User: The target is a diversity-generating retroelement protein of the bAvd family, from Hyellaceae.

Target sequence: MQDFTQLKVWQKAHSFTVNLYKMTADFPSEEKFGLTNQIRRASVSIESNLAEGCGRNGDFGRSTFAGNPQITPSEFSRFVDLAQGSAYEVRCQLFIARDLGYLSVDKFDLLVGKIDEISRMMIAFQKKLKADS

Starting antibody Fv, with the heavy and light chains each numbered sequentially: VH: EVQLVESGGGLVQPGGSLRLSCAASGYTFTDHDINWVRQAPGKGLEWVGRIDPKDGTTQYSGKFKGRFTISADTSKNTAYLQMNSLRAEDTAVYYCARDDQFLIGILEVWGQGTLVTVSS VL: DIQMTQSPSSLSASVGDRVTITCRSSQSLTSGNGNSYLEWYQQKPGKAPKLLIYKTSSLQSGVPSRFSGSGSGTDFTLTISSLQPEDFATYYCFQANPYTGTFGQGTKVEIK

Modelled complex:
């Protein structure tokens, strides 16, 4: 399944997830099955939902409606909605990590900025999907 | 109107350095990757690399490993190609091209190019 | 890196002819869902390249319908159904992935 690797927002979500794993590696060991696990799973869920939407839709963006067999844009948009939910979950968990002292203010601001950019890209992508339907 | 304008080309001696600029206008600069593509006289197109201006992430053709650096300044809506240790084979017209907003590698908008000549 | 080989390197044809240019990649460009990510560009002498076809067969806005693209796997074709005088140009195939981008070496189309 290589379609999702061509999607810019998936690439950004994947890069964020890899960075998040690195940034959470120094979280206290008592969080291994708590916050560390939860935030990592939520981050993986962002890119996994985008990939699942790509696999079902077959083609997205500029020519999806050119008559190829595929699921509707509303079905793909549903997976983007799920990815948005996971992005907000990560955002919430970043606040927890900051306020517990696991992330510096500077690292928190950077990560929140990146997750917010991913969310904006997903909103723009959903608008494109609806305009094409 | 979406436009890309390259500048900074010129004559440079072997071993020298040069920085090219790609000034973008007519769109949200951070929404699209910028690619650099070159063409030696009488030769084909060659992809140099790309940058996402949003976060500075870059990818390069292995041919230019370590000699060329792509950067962007979002306050100026400008991407740059820094070329070091220039060689005669780097003589080319250098283009910048903008990607599609959502998909990698669809070079929708091109500048008119700037000529770099590396000669003794 | 993925290698892209075009054929022929050049051709001459008359106005009205059907022209076919091929592009072969060293690796499959087709995804599990059947989509292929290959572009075609036109370049006239002294000008910047212009996008014609994206994702193998999708026609870019403003490009005449006499241009079409097809193919899958490693083999791709650009077709000009009825060659016009303004189609005298060099044509390039292109693939990109998250790590690399590669142009074919180009095919020069000359009008007899």

Advisor: All the structures and effects on binding discussed here are computed predictions, not measurements.

User: What happens in the first trial, with heavy D55L and light N35M?

Advisor: The pair ranks worse than the start, which remains the running best. In CDR-H2, heavy D55 forms a salt bridge with target K12, whereas leucine only rests against target K12, K114 and E117. In CDR-L1, light M35 trades a hydrogen bond with target D3 for contact with target D59. Greasy side chains probably suit these charged patches poorly, though either mutation could be responsible.

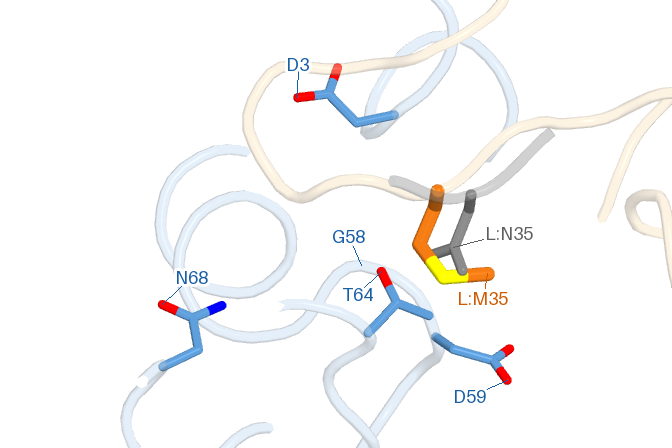
Light N35M near target D3 and D59, with the old side chain gray, the new one orange and target residues blue. Only one of the repeated predictions is pictured each time, with dashes for its possible hydrogen bonds; a bond that most other predictions lack is treated as absent in the text.

User: How about heavy I106K with light N35K and N97F?

Advisor: Predicted binding is far weaker, and the antibody cannot be placed reliably. Beforehand, light N35 hydrogen-bonds to target D3, light N97 grazes target Q6, and heavy I106 has no consistent contact. Without a dependable structure, the cause stays open.

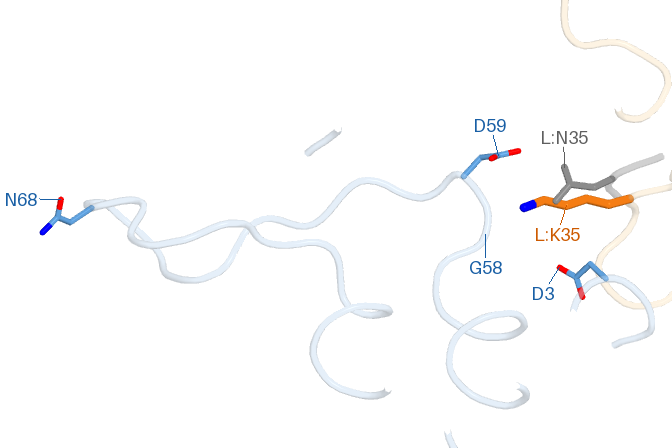
Light N35K with target D3, G58, D59 and N68.

User: And heavy D100E alone?

Advisor: It is predicted to be neutral and is not kept. The CDR-H3 aspartate does not engage the target, and the longer glutamate only brushes target K128, without a salt bridge. The antibody repositions and heavy I104 meets target Q11, to no clear benefit.

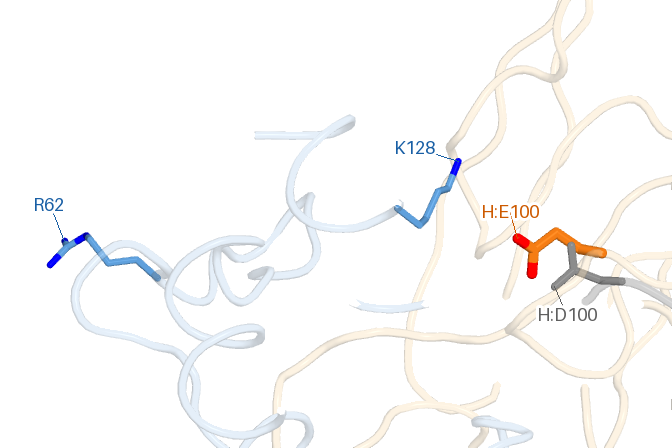
Heavy D100E with target R62 and K128.

User: What do light S58N and N97S do?

Advisor: They rank about level with the start, which stays the running best. Light N58, in CDR-L2, just reaches target D59, while light S97, in CDR-L3, skims target Q6 as the asparagine does. Such marginal contacts seem to contribute little.

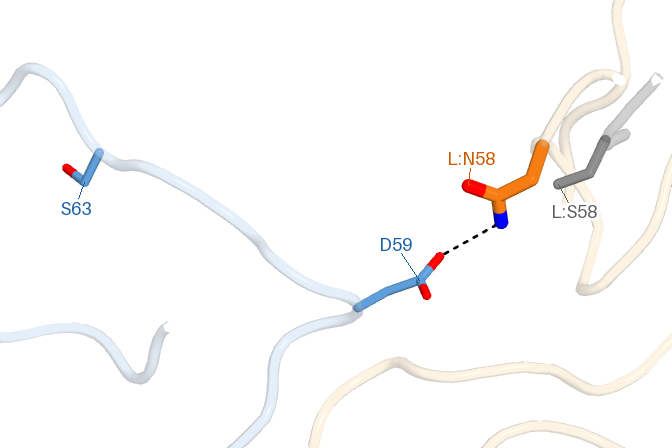
Light S58N with target D59 and S63.

User: What about light N33D?

Advisor: This mutation is predicted to be strongly deleterious, leaving no trustworthy binding arrangement. Light N33, in CDR-L1, lies against target D3 and hydrogen-bonds to it. Aspartate has nearly the same shape but replaces the amide donor with a negative charge, so repulsion from target D3 is a plausible cause.

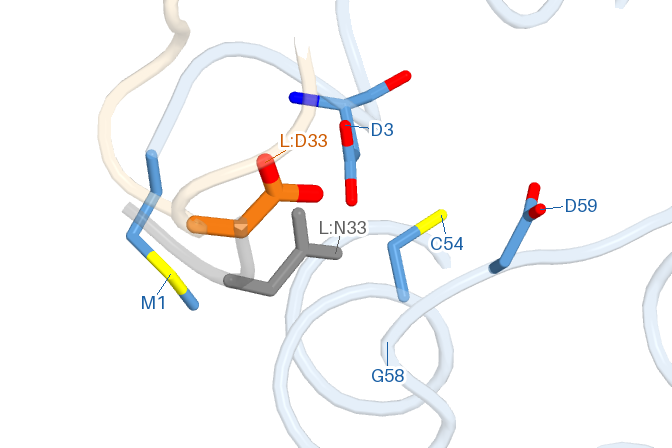
Light N33D laid onto the earlier design's pose, with target M1, D3 and D59.

User: How do heavy F102T and I104P fare?

Advisor: They rank far worse, and the complex becomes too uncertain to interpret. In the start, these CDR-H3 residues make backbone-to-backbone hydrogen bonds, heavy F102 with target K8 and heavy I104 with target Q6. The phenylalanine ring also nestles against target A124, F125 and K128. Threonine cannot cover that surface, and proline lacks a backbone NH and restricts the loop, so either could plausibly disrupt the fit.

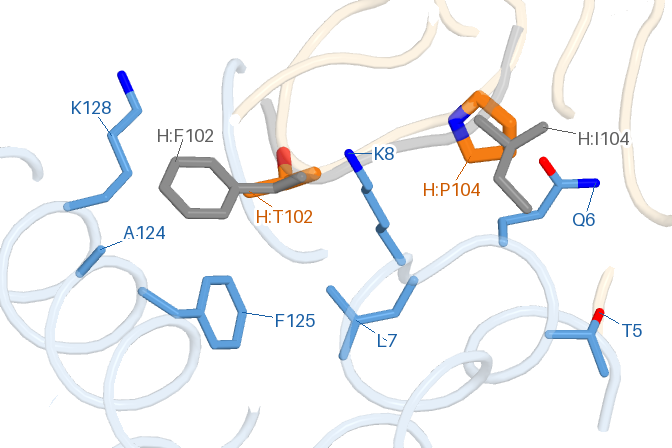
Heavy F102T and I104P laid onto the earlier design's pose, with target Q6, K8, A124, F125 and K128.

User: What is the result of heavy T57D and D99E?

Advisor: Predicted binding is stronger, and this becomes the running best. Heavy position 57 goes from grazing target K12 to forming a salt bridge with it. Heavy E99, one carbon longer than the aspartate, reaches target K8 for another. Heavy K54 also gains contact with target M121. Pairing acids with these lysines probably helps, although the trial does not separate the mutations.

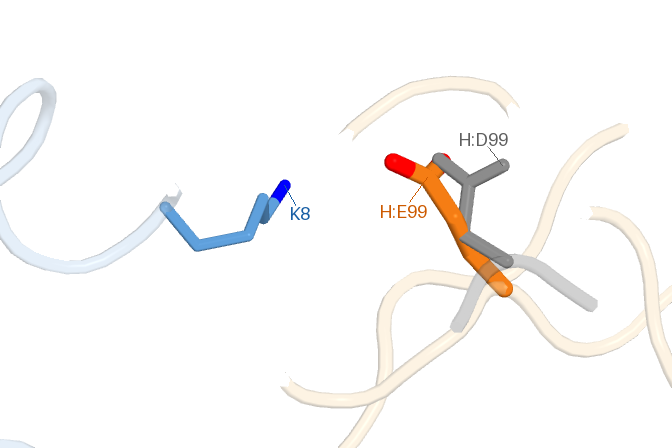
Heavy D99E with target K8.

User: On that design, what about heavy F102L and light S31V?

Advisor: The modelled interface deteriorates sharply, so neither is kept. Heavy L102 retains the backbone bond and contact with target F125 and K128, but loses target A124. Light V31 still touches target D3 but no longer Q2. The antibody shifts, and light N35 and Y37 lose their hydrogen bonds to target D3. Leucine may fill the ring's site poorly, but the valine could also be at fault.

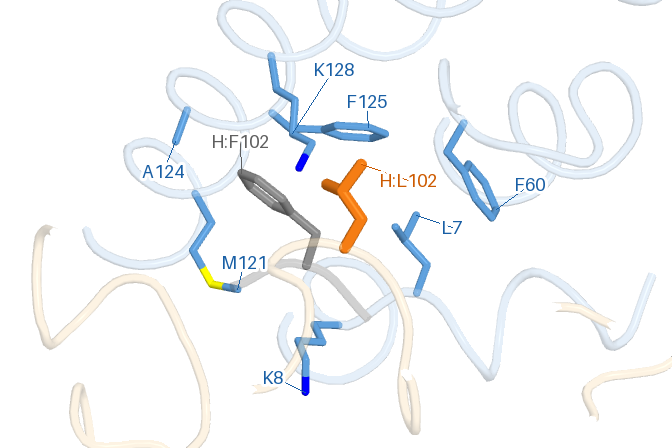
Heavy F102L with target K8, A124, F125 and K128.

User: And heavy D57T with Q101R?

Advisor: The ranking hardly changes, and the running best stands. Restoring threonine removes that position's salt bridge with target K12. Heavy R101 lightly touches target K8 and A124, like the glutamine, and also M121. This hints that heavy E99 can sustain the earlier gain, unless the arginine is compensating.

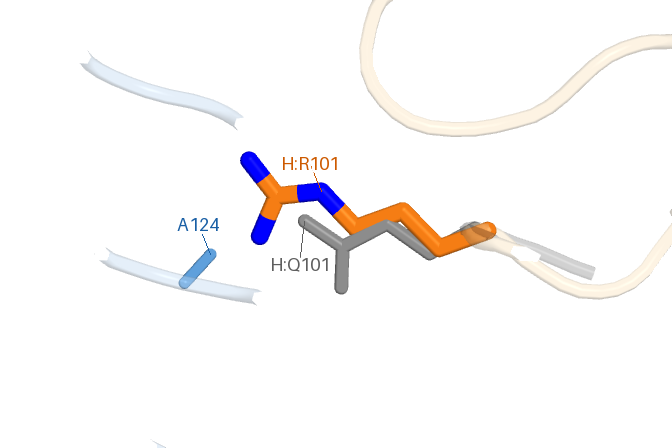
Heavy Q101R with target A124.

User: What comes of heavy F102E and light T30I?

Advisor: The variant is predicted to bind far worse. Heavy E102 keeps the backbone bond but loses target A124 and puts a charge beside target F125, with no salt bridge to K128. The complex rearranges, breaking the hydrogen bonds from light N33 and Y37 to target D3. Light position 30 stays off the target with either residue, so losing the ring is the likelier, though unproven, cause.

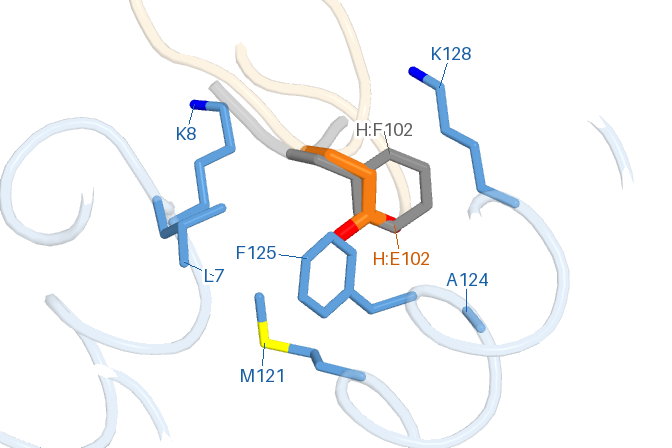
Heavy F102E with target K8, A124, F125 and K128.

User: How about heavy D57E and light Y37D?

Advisor: Together they are predicted to be neutral and are not carried forward. Heavy E57 preserves the salt bridge with target K12. Light D37 still contacts target Q6, but replaces the tyrosine's hydrogen bond to target D3 with a nearby negative charge. Light N33 also loses its bond to that residue. These hydrogen bonds appear dispensable, and an acid seems better tolerated here than at light position 33.

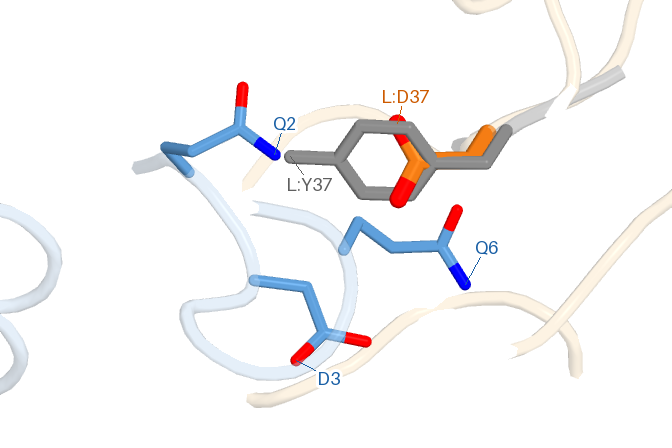
Light Y37D with target Q2, D3 and Q6.

User: What about heavy K54D and D100H with light T30S?

Advisor: The modelled interface improves, and all three enter the running best. Heavy position 54 gives up contact with target M121 and, with its charge reversed, forms a salt bridge with target R120. Heavy H100 adds a backbone-mediated hydrogen bond with target K8, while light S30 remains out of contact. The antibody settles differently, with heavy D52, D54 and D55 near the similarly charged target E117. The new bonds may outweigh that repulsion, but no single mutation can be credited.

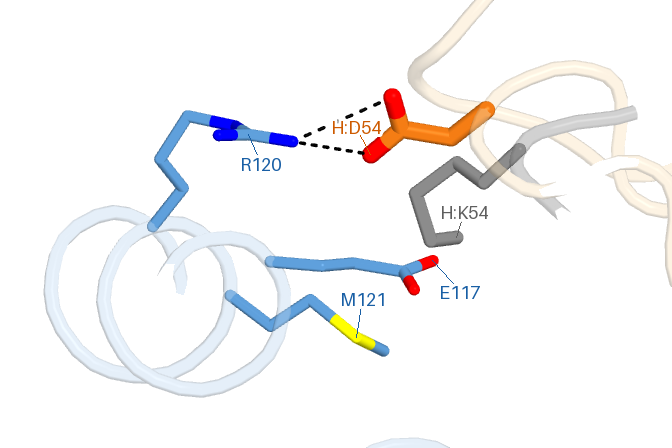
Heavy K54D with target E117, R120 and M121.

User: What does heavy D57W do?

Advisor: It ranks worse and is dropped. In the running best, heavy D57 now bridges both target K12 and K114, whereas tryptophan only skims target Q11, K12 and S15. Losing the charge pairing may explain this. Since threonine was tolerated in an earlier design, the ring's bulk may matter too.

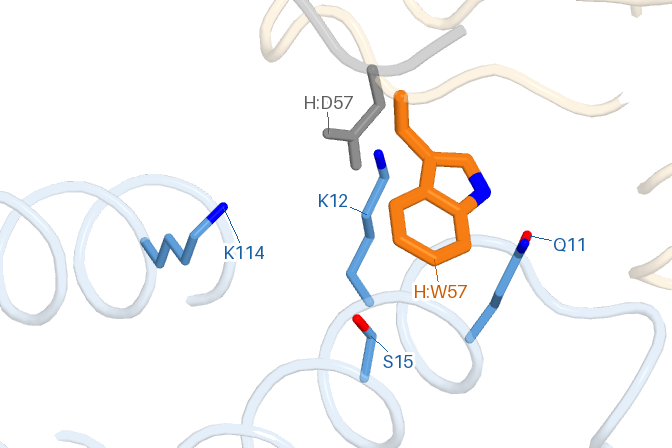
Heavy D57W with target Q11, K12, S15 and K114.

User: And heavy D54S with light N33L and S58R?

Advisor: Predicted binding is weaker, so the running best holds. Heavy S54 exchanges the salt bridge with target R120 for a hydrogen bond to target E117. Light L33 stays against target M1 but loses the asparagine's hydrogen bond to its backbone. Light R58 gains a salt bridge with target D59, which apparently does not offset the other changes.

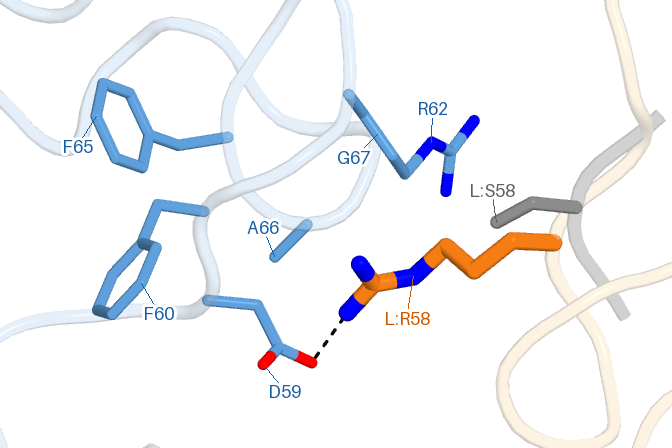
Light S58R with target D59, F60 and R62.

User: How does light Y37L fare?

Advisor: It is predicted to be beneficial and becomes the running best. By now the tyrosine has lost its bond to target D3, and leucine preserves its contact with target Q6. Around it, heavy L103 meets target Q6 instead of F60, heavy I104 reaches target Q11, and light N35 replaces light A96 in a backbone-mediated bond with target Q6. Heavy H100 loses its bond to target K8. The smaller side chain may let the loops fit better around target Q6.

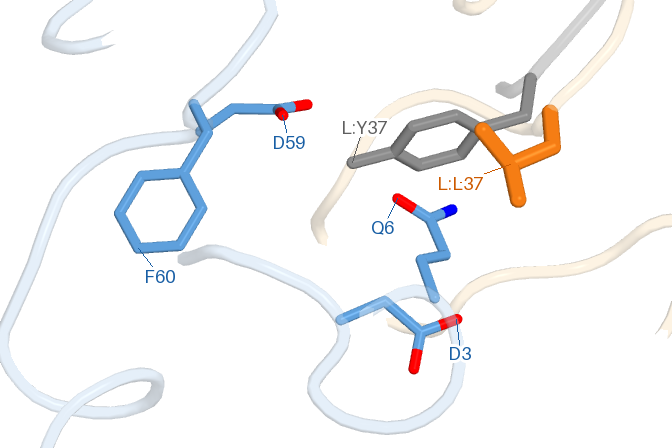
Light Y37L with target D3, Q6, D59 and F60.

User: What about heavy L103F?

Advisor: Predicted binding is essentially unchanged, so leucine stays. The ring extends this CDR-H3 residue's contact from target Q6 to Q2, L7 and F60. There is room for it, but the contacts do not explain why the extra coverage brings no gain.

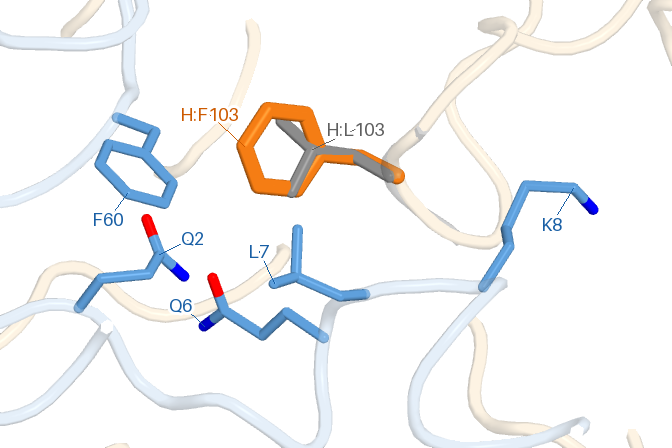
Heavy L103F with target Q2, Q6, L7 and F60.

User: And heavy D57Y with L103A?

Advisor: That combination ranks far worse and is not kept. Heavy Y57 loses the salt bridges with target K12 and K114, and neighbouring heavy D55 also lets go of target K114. Heavy A103 only grazes target Q6 and K8, although heavy H100 regains its bond to target K8. Weaker charge pairing and thinner packing could both contribute.

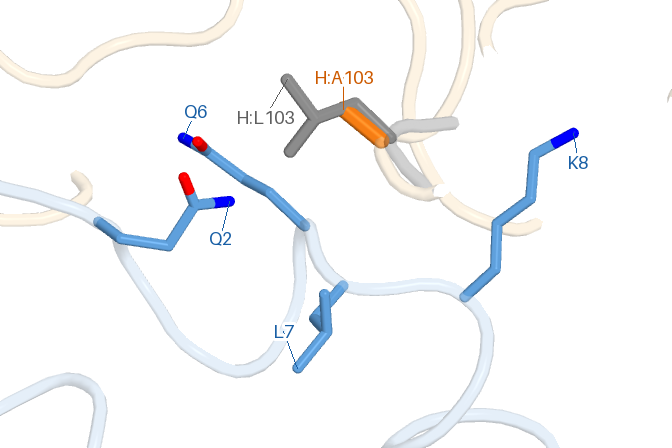
Heavy L103A with target Q2, Q6, L7 and K8.

User: Which design is best overall?

Advisor: It is the one from the light Y37L trial, carrying heavy K54D, T57D, D99E and D100H with light T30S and Y37L. It ranks far better than the start, and its interface is predicted with confidence.

Final sequence: VH: EVQLVESGGGLVQPGGSLRLSCAASGYTFTDHDINWVRQAPGKGLEWVGRIDPDDGDTQYSGKFKGRFTISADTSKNTAYLQMNSLRAEDTAVYYCAREHQFLIGILEVWGQGTLVTVSS VL: DIQMTQSPSSLSASVGDRVTITCRSSQSLSSGNGNSLLEWYQQKPGKAPKLLIYKTSSLQSGVPSRFSGSGSGTDFTLTISSLQPEDFATYYCFQANPYTGTFGQGTKVEIK

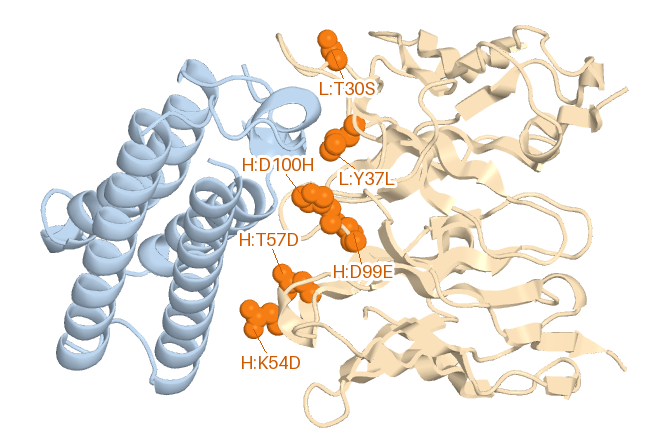
The whole final complex, with the target pale blue, the binder pale orange and side chains that differ from the start as orange spheres.

User: What does this target want from a binder?

Advisor: The predictions favor acids facing its basic residues: heavy D33 and E99 for target K8, heavy D52, D55 and D57 for target K12, with the latter two also reaching K114, and heavy D54 for target R120.

In CDR-H3, they favor keeping the backbone bonds from heavy F102 and I104 to target K8 and Q6, and the F102 ring against target F65, A124, F125 and K128. Every variant replacing that ring ranks far worse, though each carries another mutation. Around target Q6, hydrophobic side chains do well: leucine or phenylalanine at heavy position 103, and leucine over tyrosine at light position 37.

The clearest things to avoid are aspartate at light position 33, near target D3, and tryptophan at heavy position 57. Evidence from combined mutations also argues against tyrosine at heavy 57, leucine at heavy 55, alanine at heavy 103 and proline at heavy 104.